Fitting a minibinder to a TlpA family reductase

A tryptophan sits just ahead of the Cys-Ala-Pro-Cys motif in this TlpA family protein disulfide reductase from a Myxococcales bacterium, offering a binder a broad ring to lean on.

The target sequence is: MLALVLALVASGASAVEPGDPAPAFAVPAIDGGADIRLEAYRGKVVYLDFWASWCAPCLTSLPQLDELQRELGDDGFQVVAVNVDTDPDKARRFLAKFGVAYPSATDPKGTVPSTYQISTMPTSFLIDANGVVRYVHEGFRQGDVGELRGRIRELLSVPAAPAR

The starting 79-residue minibinder is: DNYNYVSVSIADGYLTVDVAPSKDDPDYGKAFYFKYDMSIKFKNDDEIIEKALDLFKENHPKPYERFKKKGLLEGVKVQ

The binder's third strand forms backbone hydrogen bonds with the target's Ser119 and Met121, near that tryptophan, Trp54. All structures and binding effects here are computed, not measured. Every substitution is in the binder, and each variant is compared with its parent, the best design so far.

What do aspartate 12 to leucine and lysine 23 to glutamate do? Prediction: binding is impaired. Leucine cannot make side-chain hydrogen bonds where Asp12 meets the target's Thr86, and position 23 reverses charge near the target's Arg141. The variant has no reliable modelled placement, so the cause is uncertain.

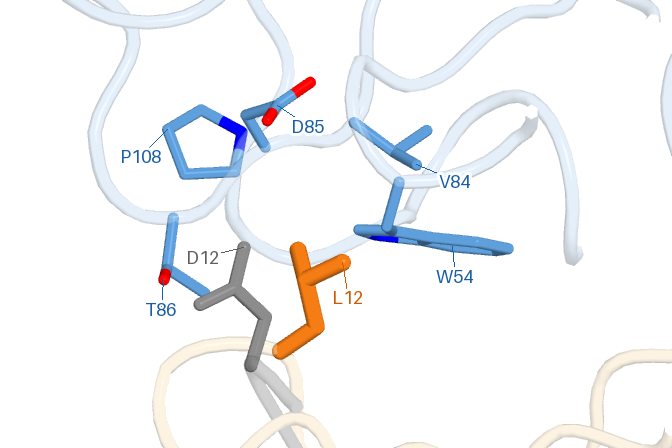
Aspartate 12 to leucine, overlaid on the parent's pose near Trp54, Asp85 and Thr86, with the old side chain gray, the new orange and target residues blue. These views use one predicted model apiece and draw its polar contacts as dashes; a bond that most other predictions lack is treated as absent in the text.

How does aspartate 24 to serine fare? Prediction: it is tolerated, and the parent stays. Neither side chain at this loop position touches the target consistently.

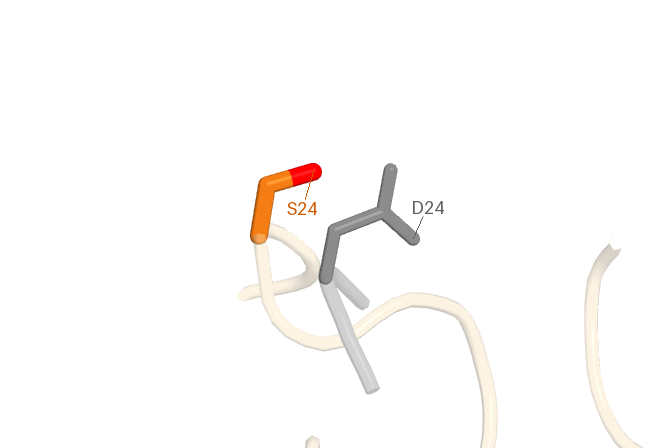
Aspartate 24 to serine, with no target residue close enough to draw.

What about alanine 31 to valine with lysine 35 to arginine? Prediction: the variant binds better and becomes the parent. On the third strand, Val31 keeps the backbone bond to the target's Met121 and adds nonpolar contact with Trp54, Cys55 and Pro57. Arginine, with more hydrogen-bond donors, reaches the target backbone at Pro108 as well as Lys109. Either substitution could supply the gain.

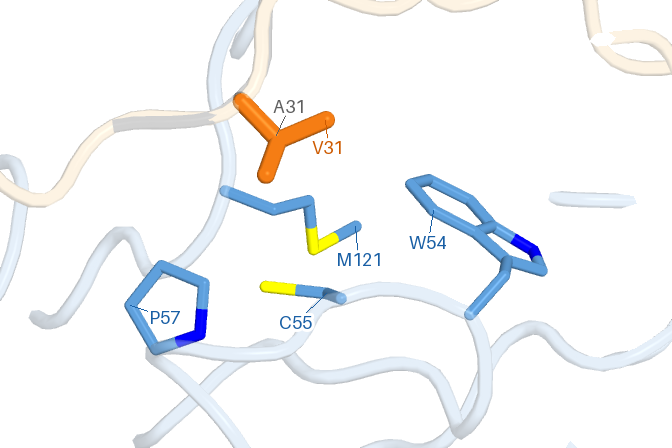
Alanine 31 to valine beside the target's Trp54, Cys55, Pro57 and Met121.

What follows from valine 31 to glutamate and arginine 35 to lysine? Prediction: binding is far worse. Glu31 bonds to the target's Ala56 backbone but leaves Trp54, while Lys35 drops arginine's hydrogen bonds. Pressing a charge against a largely nonpolar patch is probably costly.

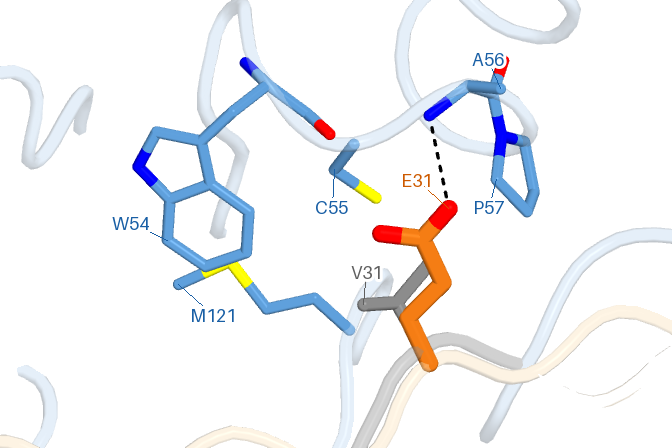
Valine 31 to glutamate near the target's Trp54, Ala56 and Pro57.

Does histidine 60 to leucine matter? Prediction: it is severely damaging. In the parent, this loop histidine rests against the target's Ser119; with leucine, the complex cannot be modelled confidently. The polar ring may support the interface or the binder's fold.

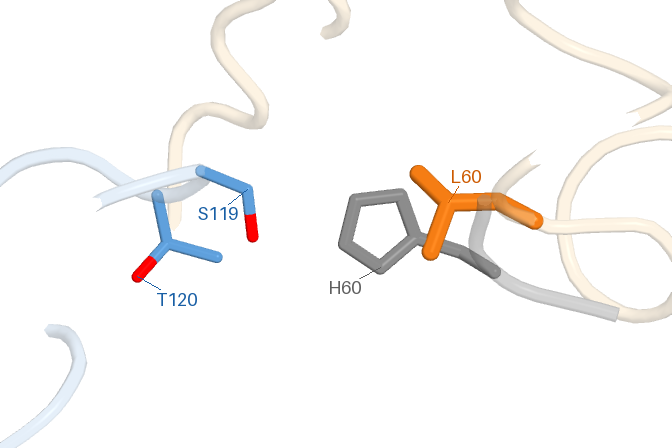
Histidine 60 to leucine near the target's Ser119 and Thr120.

How do tyrosine 14 to leucine and valine 31 to tyrosine rank? Prediction: lower than the parent. Tyr31 keeps valine's partners, but on the second strand Leu14 touches the target's Lys109, giving up Trp54 and Val84, including a hydrogen bond. That suggests the missing ring at 14 contributes.

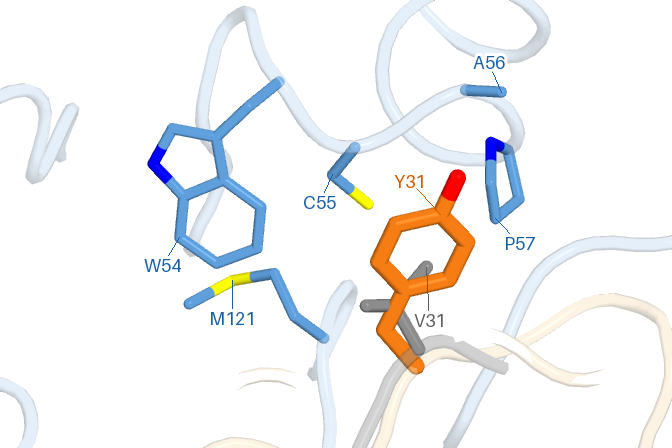
Valine 31 to tyrosine beside the target's Trp54, Cys55 and Pro57.

What happens with glycine 29 to lysine and tyrosine 33 to leucine? Prediction: the pair impairs binding. Position 29 loses its backbone bond to the target's Phe140, and the binder shifts. Leu33 keeps tyrosine's neighbors but has no hydroxyl to offer the target's Ile118 backbone. Either lost bond may matter.

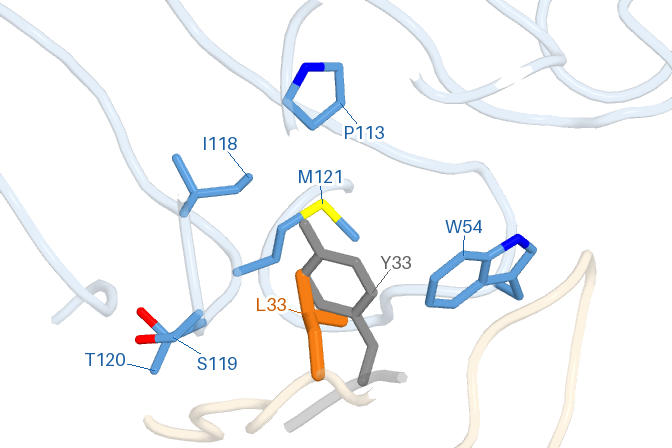
Tyrosine 33 to leucine among the target's Trp54, Ile118 and Met121.

What does tyrosine 28 to aspartate do? Prediction: it greatly improves binding and is carried forward. Both loop residues lie against the target's Arg141 and bond to it through their backbone. A negative charge may suit that arginine, but no salt bridge appears, and the contacts hardly explain so large a gain.

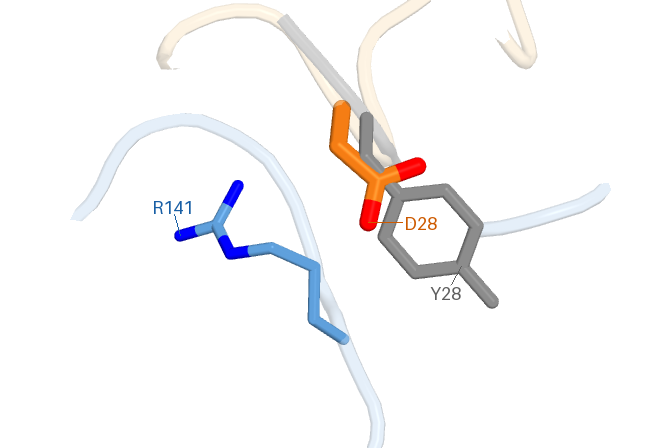
Tyrosine 28 to aspartate beside the target's Arg141.

What about lysine 30 to arginine with histidine 60 to phenylalanine? Prediction: the variant ranks far lower. Arg30 keeps the salt bridge to the target's Glu138 and adds a bond to Thr120, while Phe60 still meets the target's Ser119. The binder's Tyr14 and Asp28 lose hydrogen bonds. Given the leucine result, removing His60 is a plausible cause.

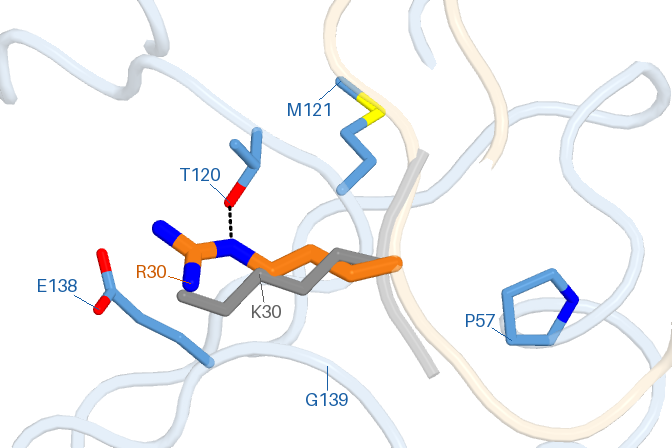
Lysine 30 to arginine near the target's Thr120, Glu138 and Gly139.

How do valine 31 to alanine and phenylalanine 32 to tyrosine fare? Prediction: binding is much worse. Ala31 no longer reaches the target's Trp54 or Pro57, and Tyr32 only grazes the target's Thr120, where phenylalanine rested. The binder shifts, perhaps to accommodate the added hydroxyl.

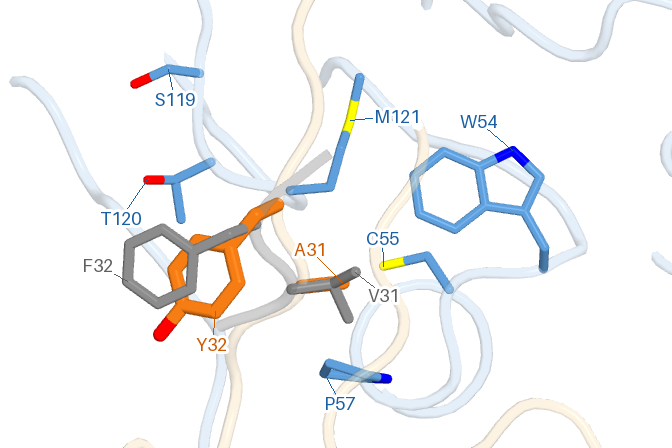
Valine 31 to alanine and phenylalanine 32 to tyrosine near the target's Trp54, Cys55 and Thr120.

What comes of lysine 30 to alanine and arginine 35 to glutamine? Prediction: the pair is damaging. Ala30 gives up the salt bridge to the target's Glu138, and the shorter Gln35 loses the bond to the target's Pro108 backbone. Both ends of the strand seem less well held.

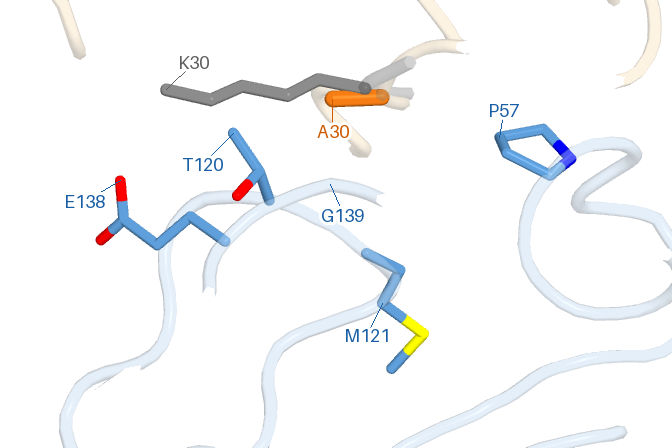
Lysine 30 to alanine near the target's Thr120 and Glu138.

Where do alanine 11 to glycine and phenylalanine 32 to tyrosine land? Prediction: the variant ranks lower. On the first strand, Gly11 lacks the methyl that touched the target's Trp54, while Tyr32 keeps contact with the target's Thr120. Glycine may loosen its strand, though both Tyr32 variants fare poorly.

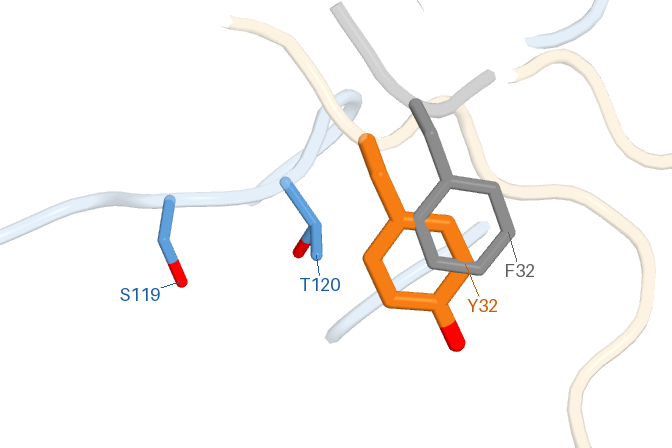
Phenylalanine 32 to tyrosine beside the target's Ser119 and Thr120.

What about aspartate 27 to glycine with aspartate 28 to tyrosine? Prediction: the pair is advantageous, giving a new parent. Asp27 had no lasting target contact, whereas Gly27 bonds through its backbone to the target's helical Thr60. Tyr28 now lies against the target's Thr60, Phe140 and Gln142 as well as Arg141. Glycine's flexibility may allow a fit that tyrosine could not reach beside Asp27.

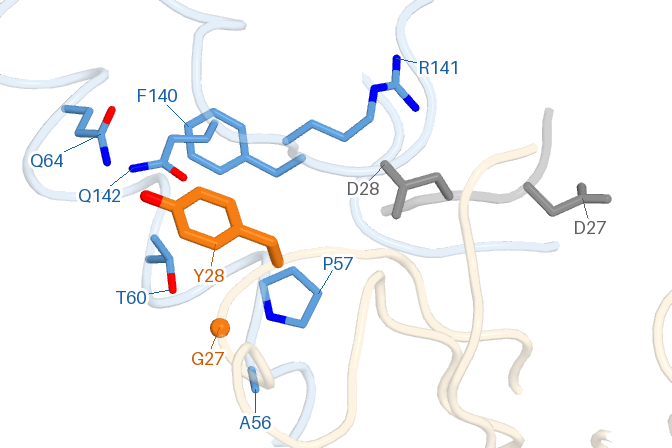
Aspartate 27 to glycine and aspartate 28 to tyrosine, with the old binder overlaid on the new pose, near the target's Thr60, Phe140, Arg141 and Gln142.

What does valine 31 to alanine do alone? Prediction: it ranks about the same, and the parent stays. Contact with the target's Trp54, Cys55 and Pro57 disappears, but the Met121 backbone bond survives. Valine's extra packing therefore seems dispensable in this parent.

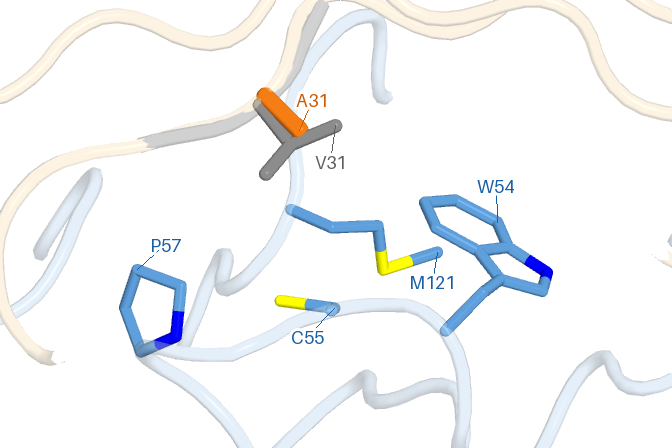
Valine 31 to alanine beside the target's Trp54, Cys55, Pro57 and Met121.

How do tyrosine 28 to phenylalanine and arginine 35 to histidine fare? Prediction: they are tolerated but not carried forward. Phe28 keeps tyrosine's partners, while His35 loses the bond to the target's Pro108. Neither the hydroxyl nor that bond appears essential here.

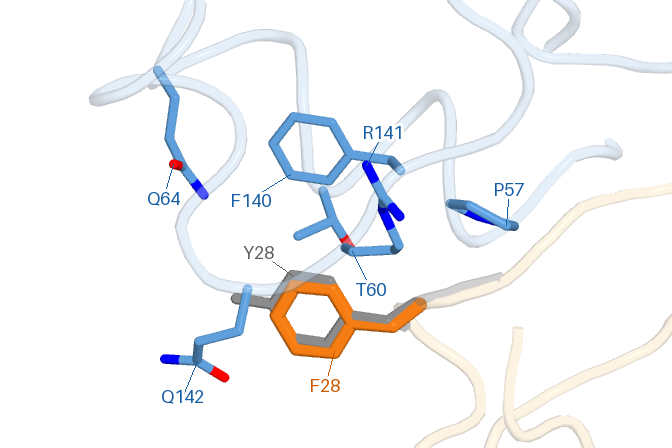
Tyrosine 28 to phenylalanine among the target's Thr60, Phe140, Arg141 and Gln142.

The best design carries aspartate 27 to glycine, alanine 31 to valine and lysine 35 to arginine. It has a confidently modelled interface and is predicted to bind far better than the start.

Its sequence is: DNYNYVSVSIADGYLTVDVAPSKDDPGYGKVFYFRYDMSIKFKNDDEIIEKALDLFKENHPKPYERFKKKGLLEGVKVQ

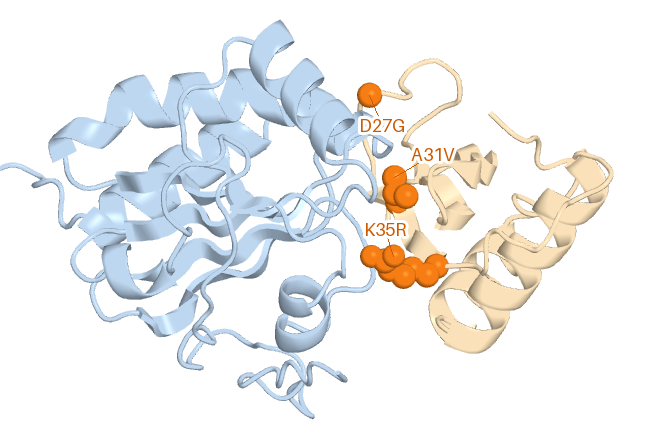
The whole complex, with the target pale blue, the binder pale orange and side chains that differ from the start as orange spheres.

The predictions favor a binder that pairs backbones with the target's Met121 and Phe140 and surrounds Trp54, here using the binder's Tyr14, Thr16, Val31 and Tyr33. They also favor a positive residue at binder position 30 facing the target's Glu138, phenylalanine at 32 and histidine at 60. Position 28 depends on its neighbor: aspartate ranks above tyrosine beside Asp27, but an aromatic ring beside Gly27 ranks highest. A small nonpolar residue suits 31, and arginine at 35 appears replaceable by histidine.

The clearest thing to avoid is leucine at binder position 60. Paired substitutions also argue, less directly, against glutamate at 31, tyrosine at 32, and giving up the binder's Asp12, Tyr14, Gly29, Lys30 or Tyr33.